Engineer: How does a nanobody grip strand edges and loops where nonpolar side chains lie among charged ones? That is the problem at this site on a halobacterial methyltransferase FkbM domain-containing protein.

The target sequence is: MNHRLYELYNRVIGIVQEQGVVELFKQSTHHLHNHYVAPKLPRTTANYNGIKVQAARYFDPYLSWRNKDLPNYESGIVSGLEEHVRPGDRIAIVGGGWGVTAVKAAQETGSTGEVIVYEGSIQEVKHVEDTIKKNDVQNRVEVIHSIVGPHISLRGKPGEASQISPEELPECDVLELDCEGSEIEILENLFIRPRAIVVETHGINGAPSSKVEDLLKNLSYSITSKQIADKGNTEMCIENDIYVLAAVQE

The starting nanobody, numbered sequentially rather than by an antibody scheme, is: QVQLQESGGGLVQAGDSLRLSCAASGRTDHLRVAGWFRQAPGKEREFVAGINLKDGSTHYADFVKGRFTISRDNVKNTVYLQMNSLKPEDTAVYYCAAAQWKLISTEEERYDYWGQGTQVTVSS

The two are predicted to dock like this:
Amino acid sequence: MNHRLYELYNRVIGIVQEQGVVELFKQSTHHLHNHYVAPKLPRTTANYNGIKVQAARYFDPYLSWRNKDLPNYESGIVSGLEEHVRPGDRIAIVGGGWGVTAVKAAQETGSTGEVIVYEGSIQEVKHVEDTIKKNDVQNRVEVIHSIVGPHISLRGKPGEASQISPEELPECDVLELDCEGSEIEILENLFIRPRAIVVETHGINGAPSSKVEDLLKNLSYSITSKQIADKGNTEMCIENDIYVLAAVQE
Amino acid sequence: QVQLQESGGGLVQAGDSLRLSCAASGRTDHLRVAGWFRQAPGKEREFVAGINLKDGSTHYADFVKGRFTISRDNVKNTVYLQMNSLKPEDTAVYYCAAAQWKLISTEEERYDYWGQGTQVTVSS
């Protein structure tokens, strides 16, 4: 019997002694799936706030038994875009996520408007590109693999992303910020004055809602709404100061 | 940033042809659209022609009526305006413009970068 079998045996015995047989089975299957199976499985289509995304994985036991659709995904930002985007608007988005808000913005602005998305994570760039194509808005949405501002916590890896400063953001009618802590620095260094700004706060990542409100007021914006960022996760958003502020130029 | 420089303007006779060039330098990798505007004395700046730098699609103002052709050379980062059958009313300063936005617009407010202009004068 080889050394690997003895190590496996001792690991199994340790878990059973501390956590029980049911937990051992759960940990073992979850580990095998995440390490060896899930990365190689094709993704399936899910519905995130009415937008088709390729987010769910085939044979994901935690996702496939739960509703893979997320009807309230980014509900705060989507609501802000629905309220403030007008036909023909140019919308700049910093932080792409799954591309849901990019599609919503493209739908609200119509065939004469357009969207630019700045995303520093190559994995999220691919997610956004897949989503805009799946929803037939790719002709009006440009995805740029770039970090806006300093290199702060990114989901995934930045790879060979270019870096632009907030001063280099193009003139636009609506600016959306959801960049996990860079919102403060972007607002502090903003040269453009969009008609509307829609910004998600991240209290635990250095972008508390009170500071974002003050910055928007200092830029001569009036706050039109403050909403919980994700109605499907209300308590988490409240506890972590994760809101969406919408503001319009005075 | 991006710098745009027009060339090829001058004085010509009605019916002649002229070719304008617009050379781009700097951070040109973000540019998606280029175009030409013109401004005659005492008039507002008006759209002439535009081109999508990736797919080559074009859009022309109605007064062009097939007389002008916009084209690109992405290796040289240069956009051209071939102007044929010139008329005295084509006399204007011609400006090159470029944008990071994907759609060709006829509105000057939609362009992020501008050249200094080149004079075209068409005598009768």
């Amino acid at each position: 019997m080889n050394h690997r079998l003895y190590e496996l045996y001792n690991r199994v015995i340790g878990i059973v002694q501390e956590q029980g047989v049911v937990e051992l089975f759960k940990q073992s299957t979850h580990h095998l799936h995440n390490h060896y199976v899930a990365p190689k499985l094709p993704r399936t289509t899910a519905n995130y706030n009415g937008i088709k995304v390729q987010a769910a994985r085939y044979f994901d036991p935690y996702l496939s038994w739960r509703n893979k659709d997320l009807p309230n995904y980014e509900s705060g930002i989507v609501s802000g875009l629905e309220e403030h985007v007008r036909p023909g608007d140019r919308i700049a988005i910093v932080g792409g996520g799954w591309g849901v808000t990019a599609v919503k913005a493209a739908q609200e602005t119509g065939s004469t408007g357009e969207v630019i998305v700045y995303e520093g994570s190559i994995q999220e760039v691919k997610h956004v590109e897949d989503t805009i194509k799946k929803n037939d808005v790719q002709n009006r949405v440009e995805v740029i693999h770039s970090i806006v501002g300093p290199h702060i916590s990114l989901r995934g890896k930045p790879g060979e992303a270019s870096q632009i400063s907030p001063e280099e953001l193009p003139e636009c009618d609506v600016l959306e910020l959801d960049c996990e802590g860079s919102e403060i620095e972007i607002l502090e260094n903003l040269f453009i004055r969009p008609r509307a700004i829609v910004v998600e706060t991240h209290g635990i990542n250095g972008a508390p809602s009170s500071k974002v409100e003050d910055l928007l007021k200092n830029l001569s914006y009036s706050i039109t709404s403050k909403q919980i960022a994700d109605k499907g996760n209300t308590e988490m958003c409240i506890e972590n100061d994760i809101y969406v502020l919408a503001a319009v130029q005075e | 940033q991006v710098q745009l420089q027009e060339s090829g303007g001058g004085l010509v006779q009605a019916g002649d042809s002229l070719r304008l060039s617009c050379a781009a330098s700097g951070r040109t990798d973000h540019l998606r659209v280029a175009g030409w505007f013109r401004q005659a004395p005492g008039k507002e700046r008006e759209f002439v022609a535009g081109i999508n730098l990736k797919d080559g699609s074009t859009h022309y103002a109605d007064f062009v009526k097939g007389r002008f052709t916009i084209s690109r050379d992405n290796v040289k980062n240069t956009v051209y305006l071939q102007m044929n059958s010139l008329k005295p009313e084509d006399t204007a300063v011609y400006y090159c413009a470029a944008a990071q936005w994907k759609l060709i617009s006829t509105e000057e407010e939609r362009y992020d970068y501008w050249g200094q202009g080149t004079q075209v004068t068409v005598s009768s």

Analyst: All structures and outcomes here are computed predictions, not measurements. Initially, the binder's CDR3 sets W101 against target R90, I91, E114, V115, I116, P170 and C172, while K102 and L103 make backbone hydrogen bonds to target E114. Binder R27, R32 and R110 form salt bridges with target E168, E142 and D173, respectively.

Engineer: What does R32H/L103I/R110F do?

Analyst: It ranks worse than the start, which stays. The mutant has no reliable pose, so its contacts are unknown. It removes two arginines that pair with target acids, a plausible cost, but the three substitutions cannot be judged separately.

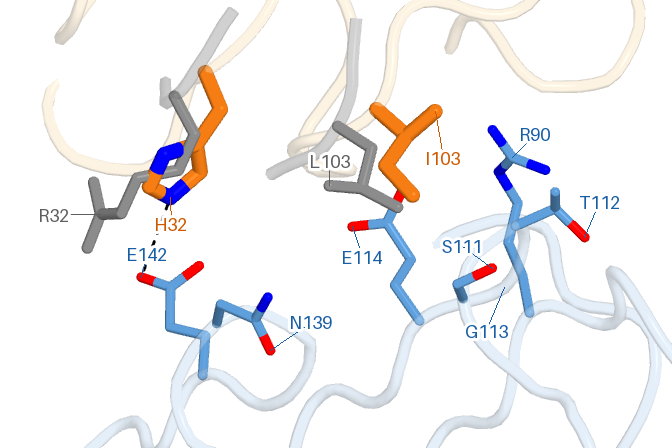
L103I and R32H near target E114 and E142, with old side chains gray, new ones orange and target residues blue. These views use one predicted model apiece and draw its polar contacts as dashes; some don't hold up in repeat predictions, and the text doesn't count them.

Engineer: And K102M, in CDR3?

Analyst: It ranks better and becomes the best design so far. The lysine's salt bridge to target E142 and hydrogen bonds to the Q138 and V141 backbone disappear. Methionine keeps the backbone bond to E114 and lies against R140, V141 and E142, while binder W101 gains target A92. Nonpolar packing may be worth more here than a charge that is costly to strip of water.

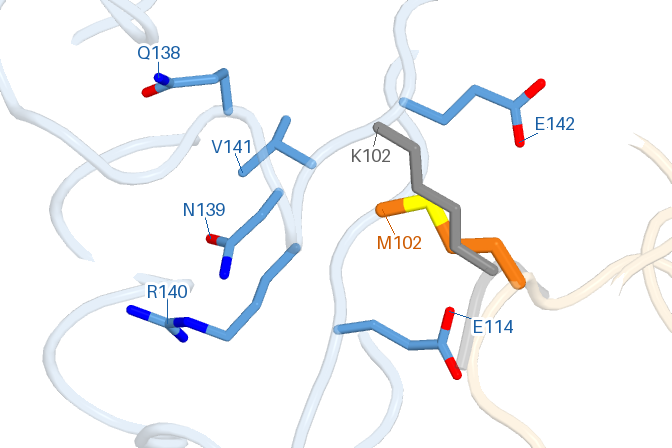
K102M beside target E114, R140, V141 and E142.

Engineer: With M102 in place, how does H30F/R32Q fare in CDR1?

Analyst: It ranks lower and is dropped. Histidine only grazes target I164, whereas phenylalanine rests on I144 and S162. Glutamine still touches target E142 but cannot form arginine's salt bridge, a loss that may outweigh the added packing.

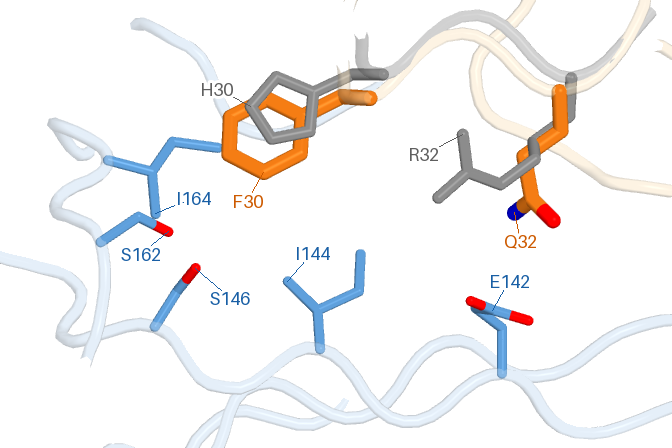
H30F and R32Q near target E142, I144, S162 and I164.

Engineer: What about R27I/L103I?

Analyst: The pair is predicted to be harmful. I103 meets target E114 just as leucine does, but I27 gives up the salt bridge to target E168 and finds no lasting contact. That makes position 27 the likelier cause.

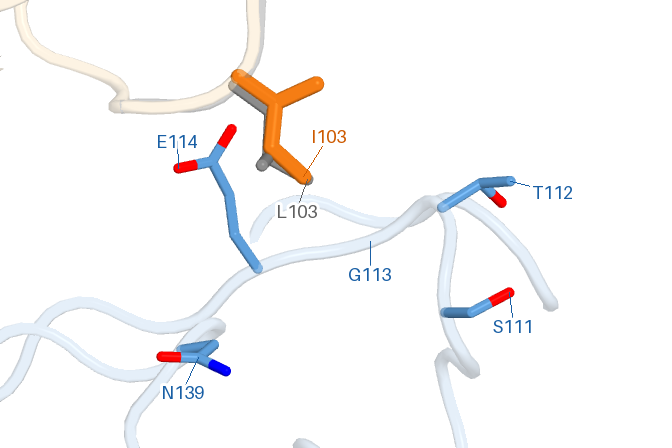
L103I beside target T112 and E114.

Engineer: How does S105Q/R110D compare?

Analyst: It ranks far worse, with no dependable pose. Binder S105 merely brushes target R90, but R110 hydrogen-bonds to the G88 backbone and pairs with D173, despite lying near the positive R90. Aspartate is too short to copy that reach and could repel D173, though Q105 may contribute too.

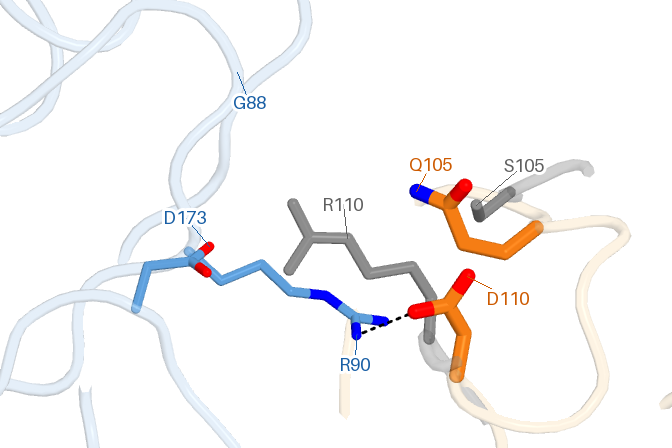
R110D and S105Q near target G88, R90 and D173.

Engineer: And A99S/D112E, at the two ends of CDR3?

Analyst: This mutant ranks higher and is now the best design so far. Serine just reaches target R90, where alanine has no consistent contact. Binder D112 only skims target E171, whereas the longer glutamate forms a salt bridge with R90. That pairing may explain the gain, even though binder W101 loses target A92 and binder R110 loses its bridge to D173.

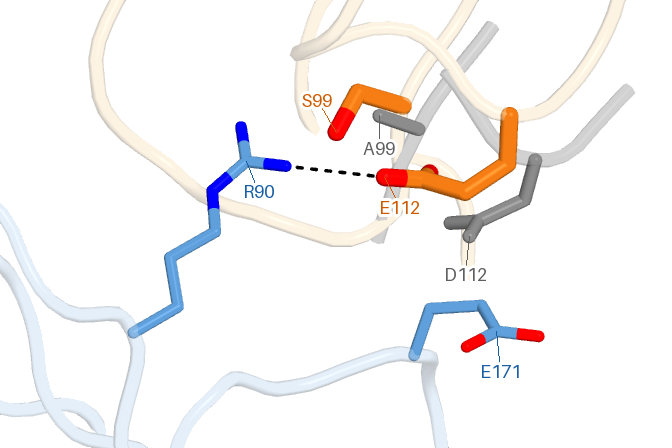
D112E and A99S near target R90 and E171.

Engineer: On that background, what does M102R do?

Analyst: It ranks worse, so methionine stays. Arginine keeps the backbone bond to target E114 and adds one to the N139 backbone, and binder R110 regains D173. However, the packing on target R140 and E142 goes. Both lysine and arginine trail methionine, suggesting that this spot prefers an uncharged chain.

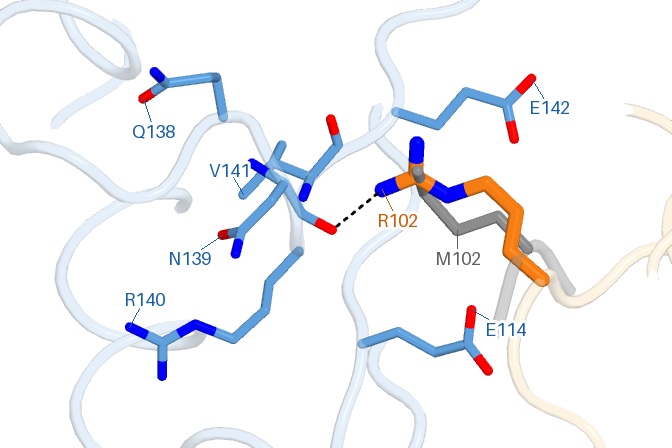
M102R beside target E114, N139, R140 and E142.

Engineer: What happens with Q100R/W101N?

Analyst: It ranks far lower, and no trustworthy pose emerges. Binder Q100 normally leans on target P170, while W101 fills the space among I91, V115, I116 and P170 and hydrogen-bonds to the E171 backbone. Small, polar asparagine probably cannot replace that ring, although R100 may share the blame.

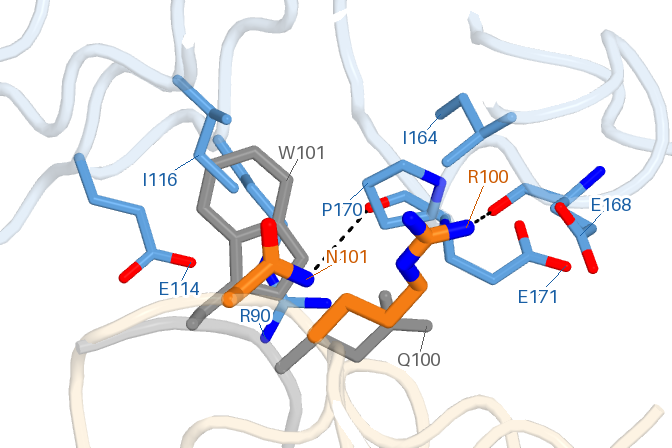
W101N and Q100R near target R90, I116, P170 and E171.

Engineer: What about L103F alone?

Analyst: It is predicted to be harmful. Phenylalanine keeps leucine's contacts with target E114 and adds T112 and R140. Binder R110 recovers D173, but Q100 leaves target P170. The ring may shift the loop, though the contacts do not clearly explain the result.

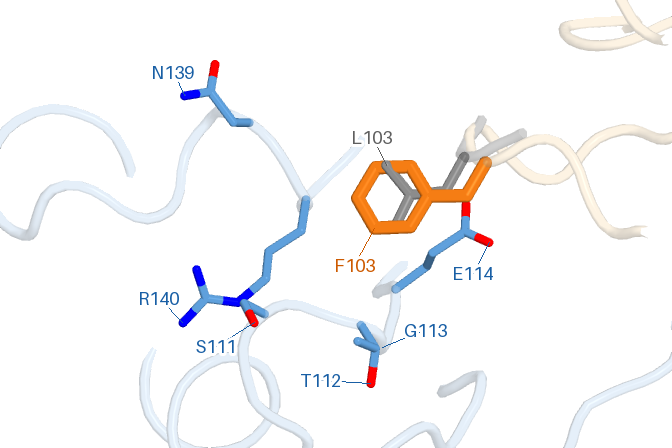
L103F beside target T112, E114 and R140.

Engineer: How does H30L/V33T/L103R rank?

Analyst: Higher, and all three substitutions are carried forward. Leucine turns histidine's glancing touch on target I164 into packing on I164 and E168. R103 rests on target T112 instead of E114, keeping the backbone bond, and position 33 has no persistent contact either way. Binder R27 and Q100 gain hydrogen bonds to the target backbone at Q163 and E168, respectively, and W101 regains A92. Binder E112 loses its bridge to target R90, so that bridge seems dispensable. The fit around E168 may be what improves, but no single substitution can take the credit.

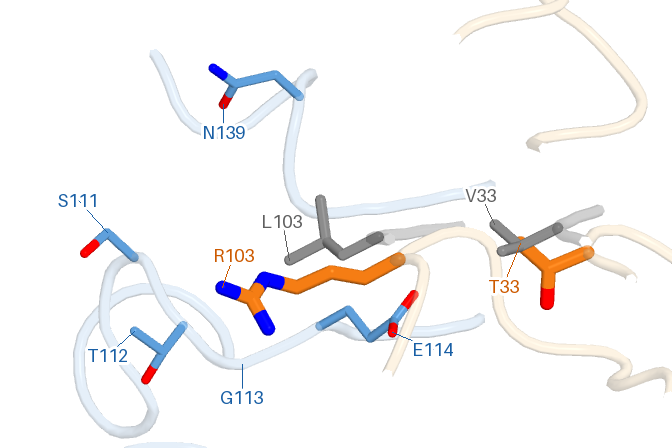
L103R and V33T, with target T112, G113 and E114.

Engineer: From there, what does R27N do?

Analyst: It ranks far worse. Asparagine keeps the hydrogen bond to the target's Q163 backbone but loses both the packing and the salt bridge with E168. Binder L30 also leaves E168, and R110 loses D173. New contacts, including binder Q100 with target Y118, do not compensate. As with isoleucine, the missing length and positive charge probably matter.

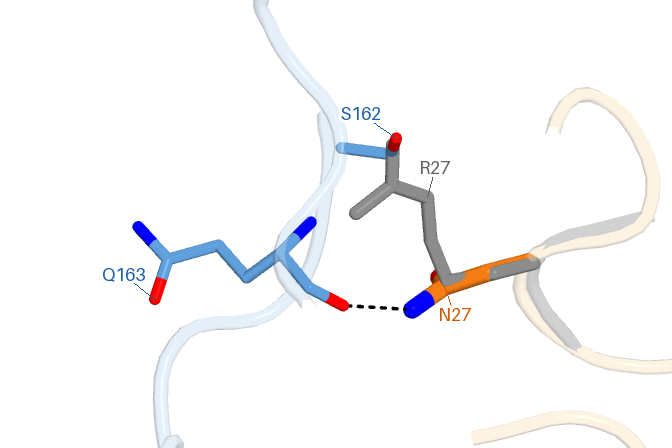
R27N near target S162 and Q163, with the old binder laid onto the new pose.

Engineer: And Q100L?

Analyst: It ranks lower, so glutamine remains. Leucine still lies against target P170, but its side chain cannot hydrogen-bond, and the bond to the E168 backbone is lost. Binder R27 and L30 also stop packing on E168, so glutamine may help hold this corner together.

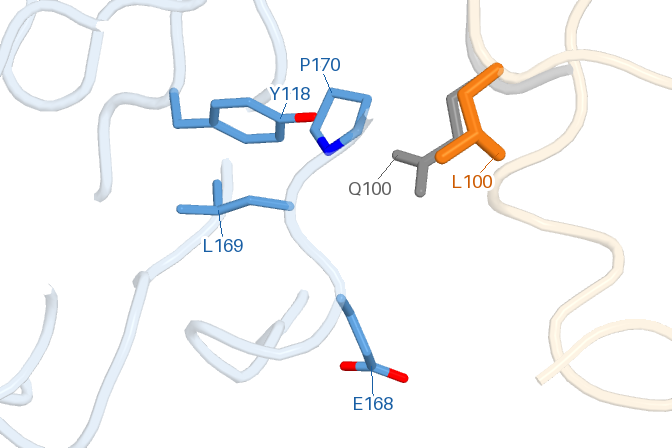
Q100L near target Y118, E168 and P170.

Engineer: What is the outcome for L30M/R32Q/R103G?

Analyst: It is predicted to be very harmful. Methionine keeps target I164 but trades E168 for I144, and glutamine loses the salt bridge to E142. Glycine retains the backbone bond to target E114 but has no side chain for T112 and may loosen the loop. Binder W101 also loses target A92 and E171 packing. Several losses probably add up.

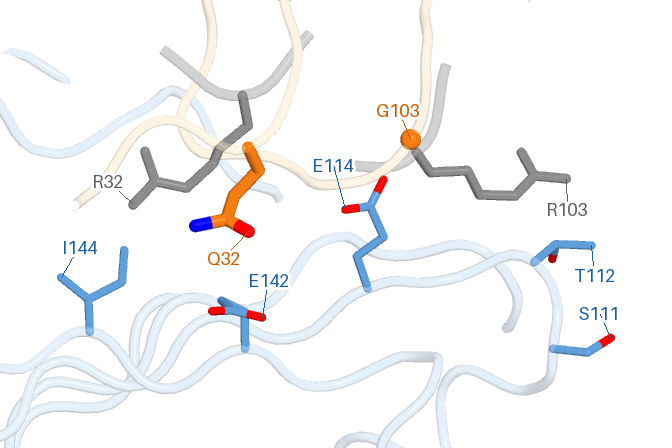
R103G and R32Q near target T112, E114 and E142.

Engineer: How about L30M/W101V?

Analyst: It ranks far lower and lacks a credible pose. Valine is nonpolar, but it has neither tryptophan's breadth nor its ring NH for hydrogen bonding. The previous mutant still docks with M30, which points toward the loss of W101 as the larger problem.

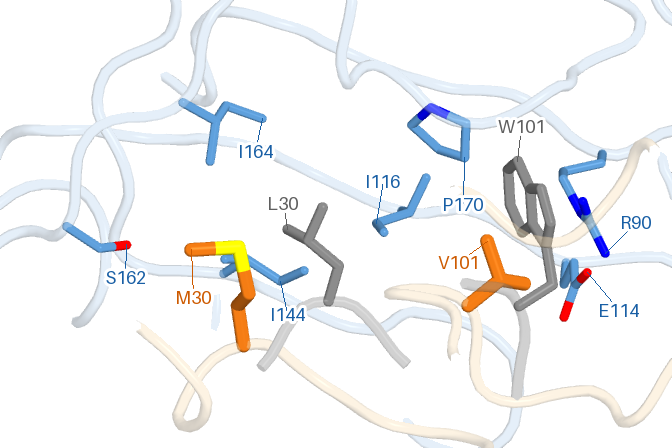
W101V and L30M near target I116, I164 and P170.

Engineer: And R32I/R103H/R110P?

Analyst: That ranks far worse than the best design so far. Isoleucine touches target E142 without a salt bridge, and histidine packs on E114 instead of T112. Proline keeps contact with target R90 but, lacking a backbone NH and a charged tip, loses the hydrogen bonds to R90 and G88 and the bridge to D173. Binder R27 loses its bridge to E168 too, so the damage seems widespread.

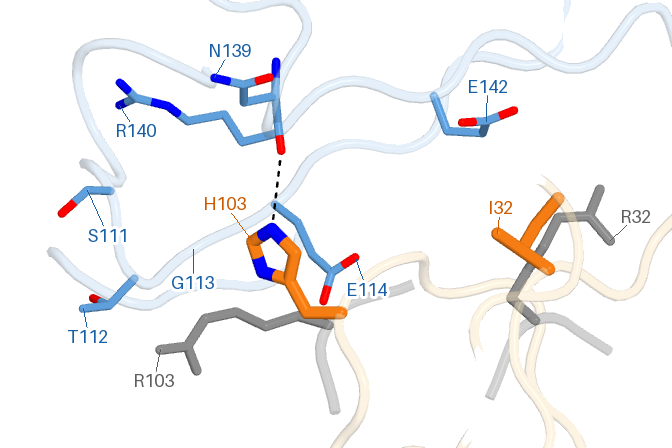
R103H and R32I near target T112, E114 and E142.

Engineer: Which design comes out best overall?

Analyst: The one carrying H30L/V33T/A99S/K102M/L103R/D112E, which ranks far better than the start and has a confidently predicted interface.

Its sequence is: QVQLQESGGGLVQAGDSLRLSCAASGRTDLLRTAGWFRQAPGKEREFVAGINLKDGSTHYADFVKGRFTISRDNVKNTVYLQMNSLKPEDTAVYYCAASQWMRISTEEERYEYWGQGTQVTVSS

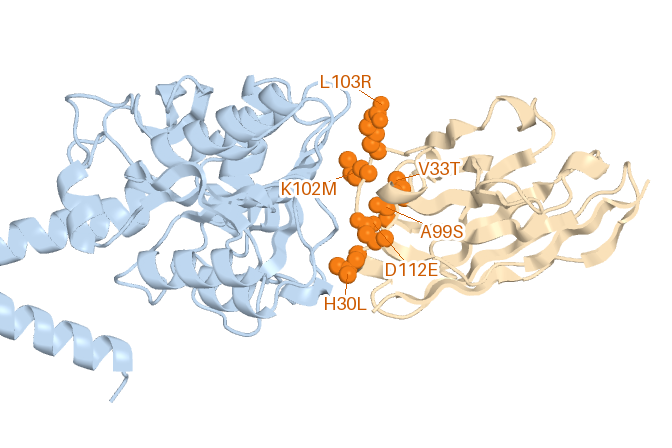
The whole final complex, target pale blue and binder pale orange, with side chains that differ from the start as orange spheres.

Engineer: So what does this target want from a binder?

Analyst: The predictions favor a broad aromatic anchor, W101, against the target's I91, V115, I116 and P170, followed by backbone hydrogen bonds from binder positions 102 and 103 to target E114. Position 102 does best with uncharged methionine, and 100 with glutamine, which bonds to the target's E168 backbone.

Around that core, they favor long positive side chains facing target acids: R27 with E168, R32 and K54 with E142, and R110 with D173. Among these, only R27 is tested alone. Binder L30, R103 and E112 rest on target I164, T112 and E171, respectively, though each arrives with other substitutions.

The predictions argue against shrinking W101, removing those arginines, placing a positive charge at 102, or using leucine at 100 or phenylalanine at 103.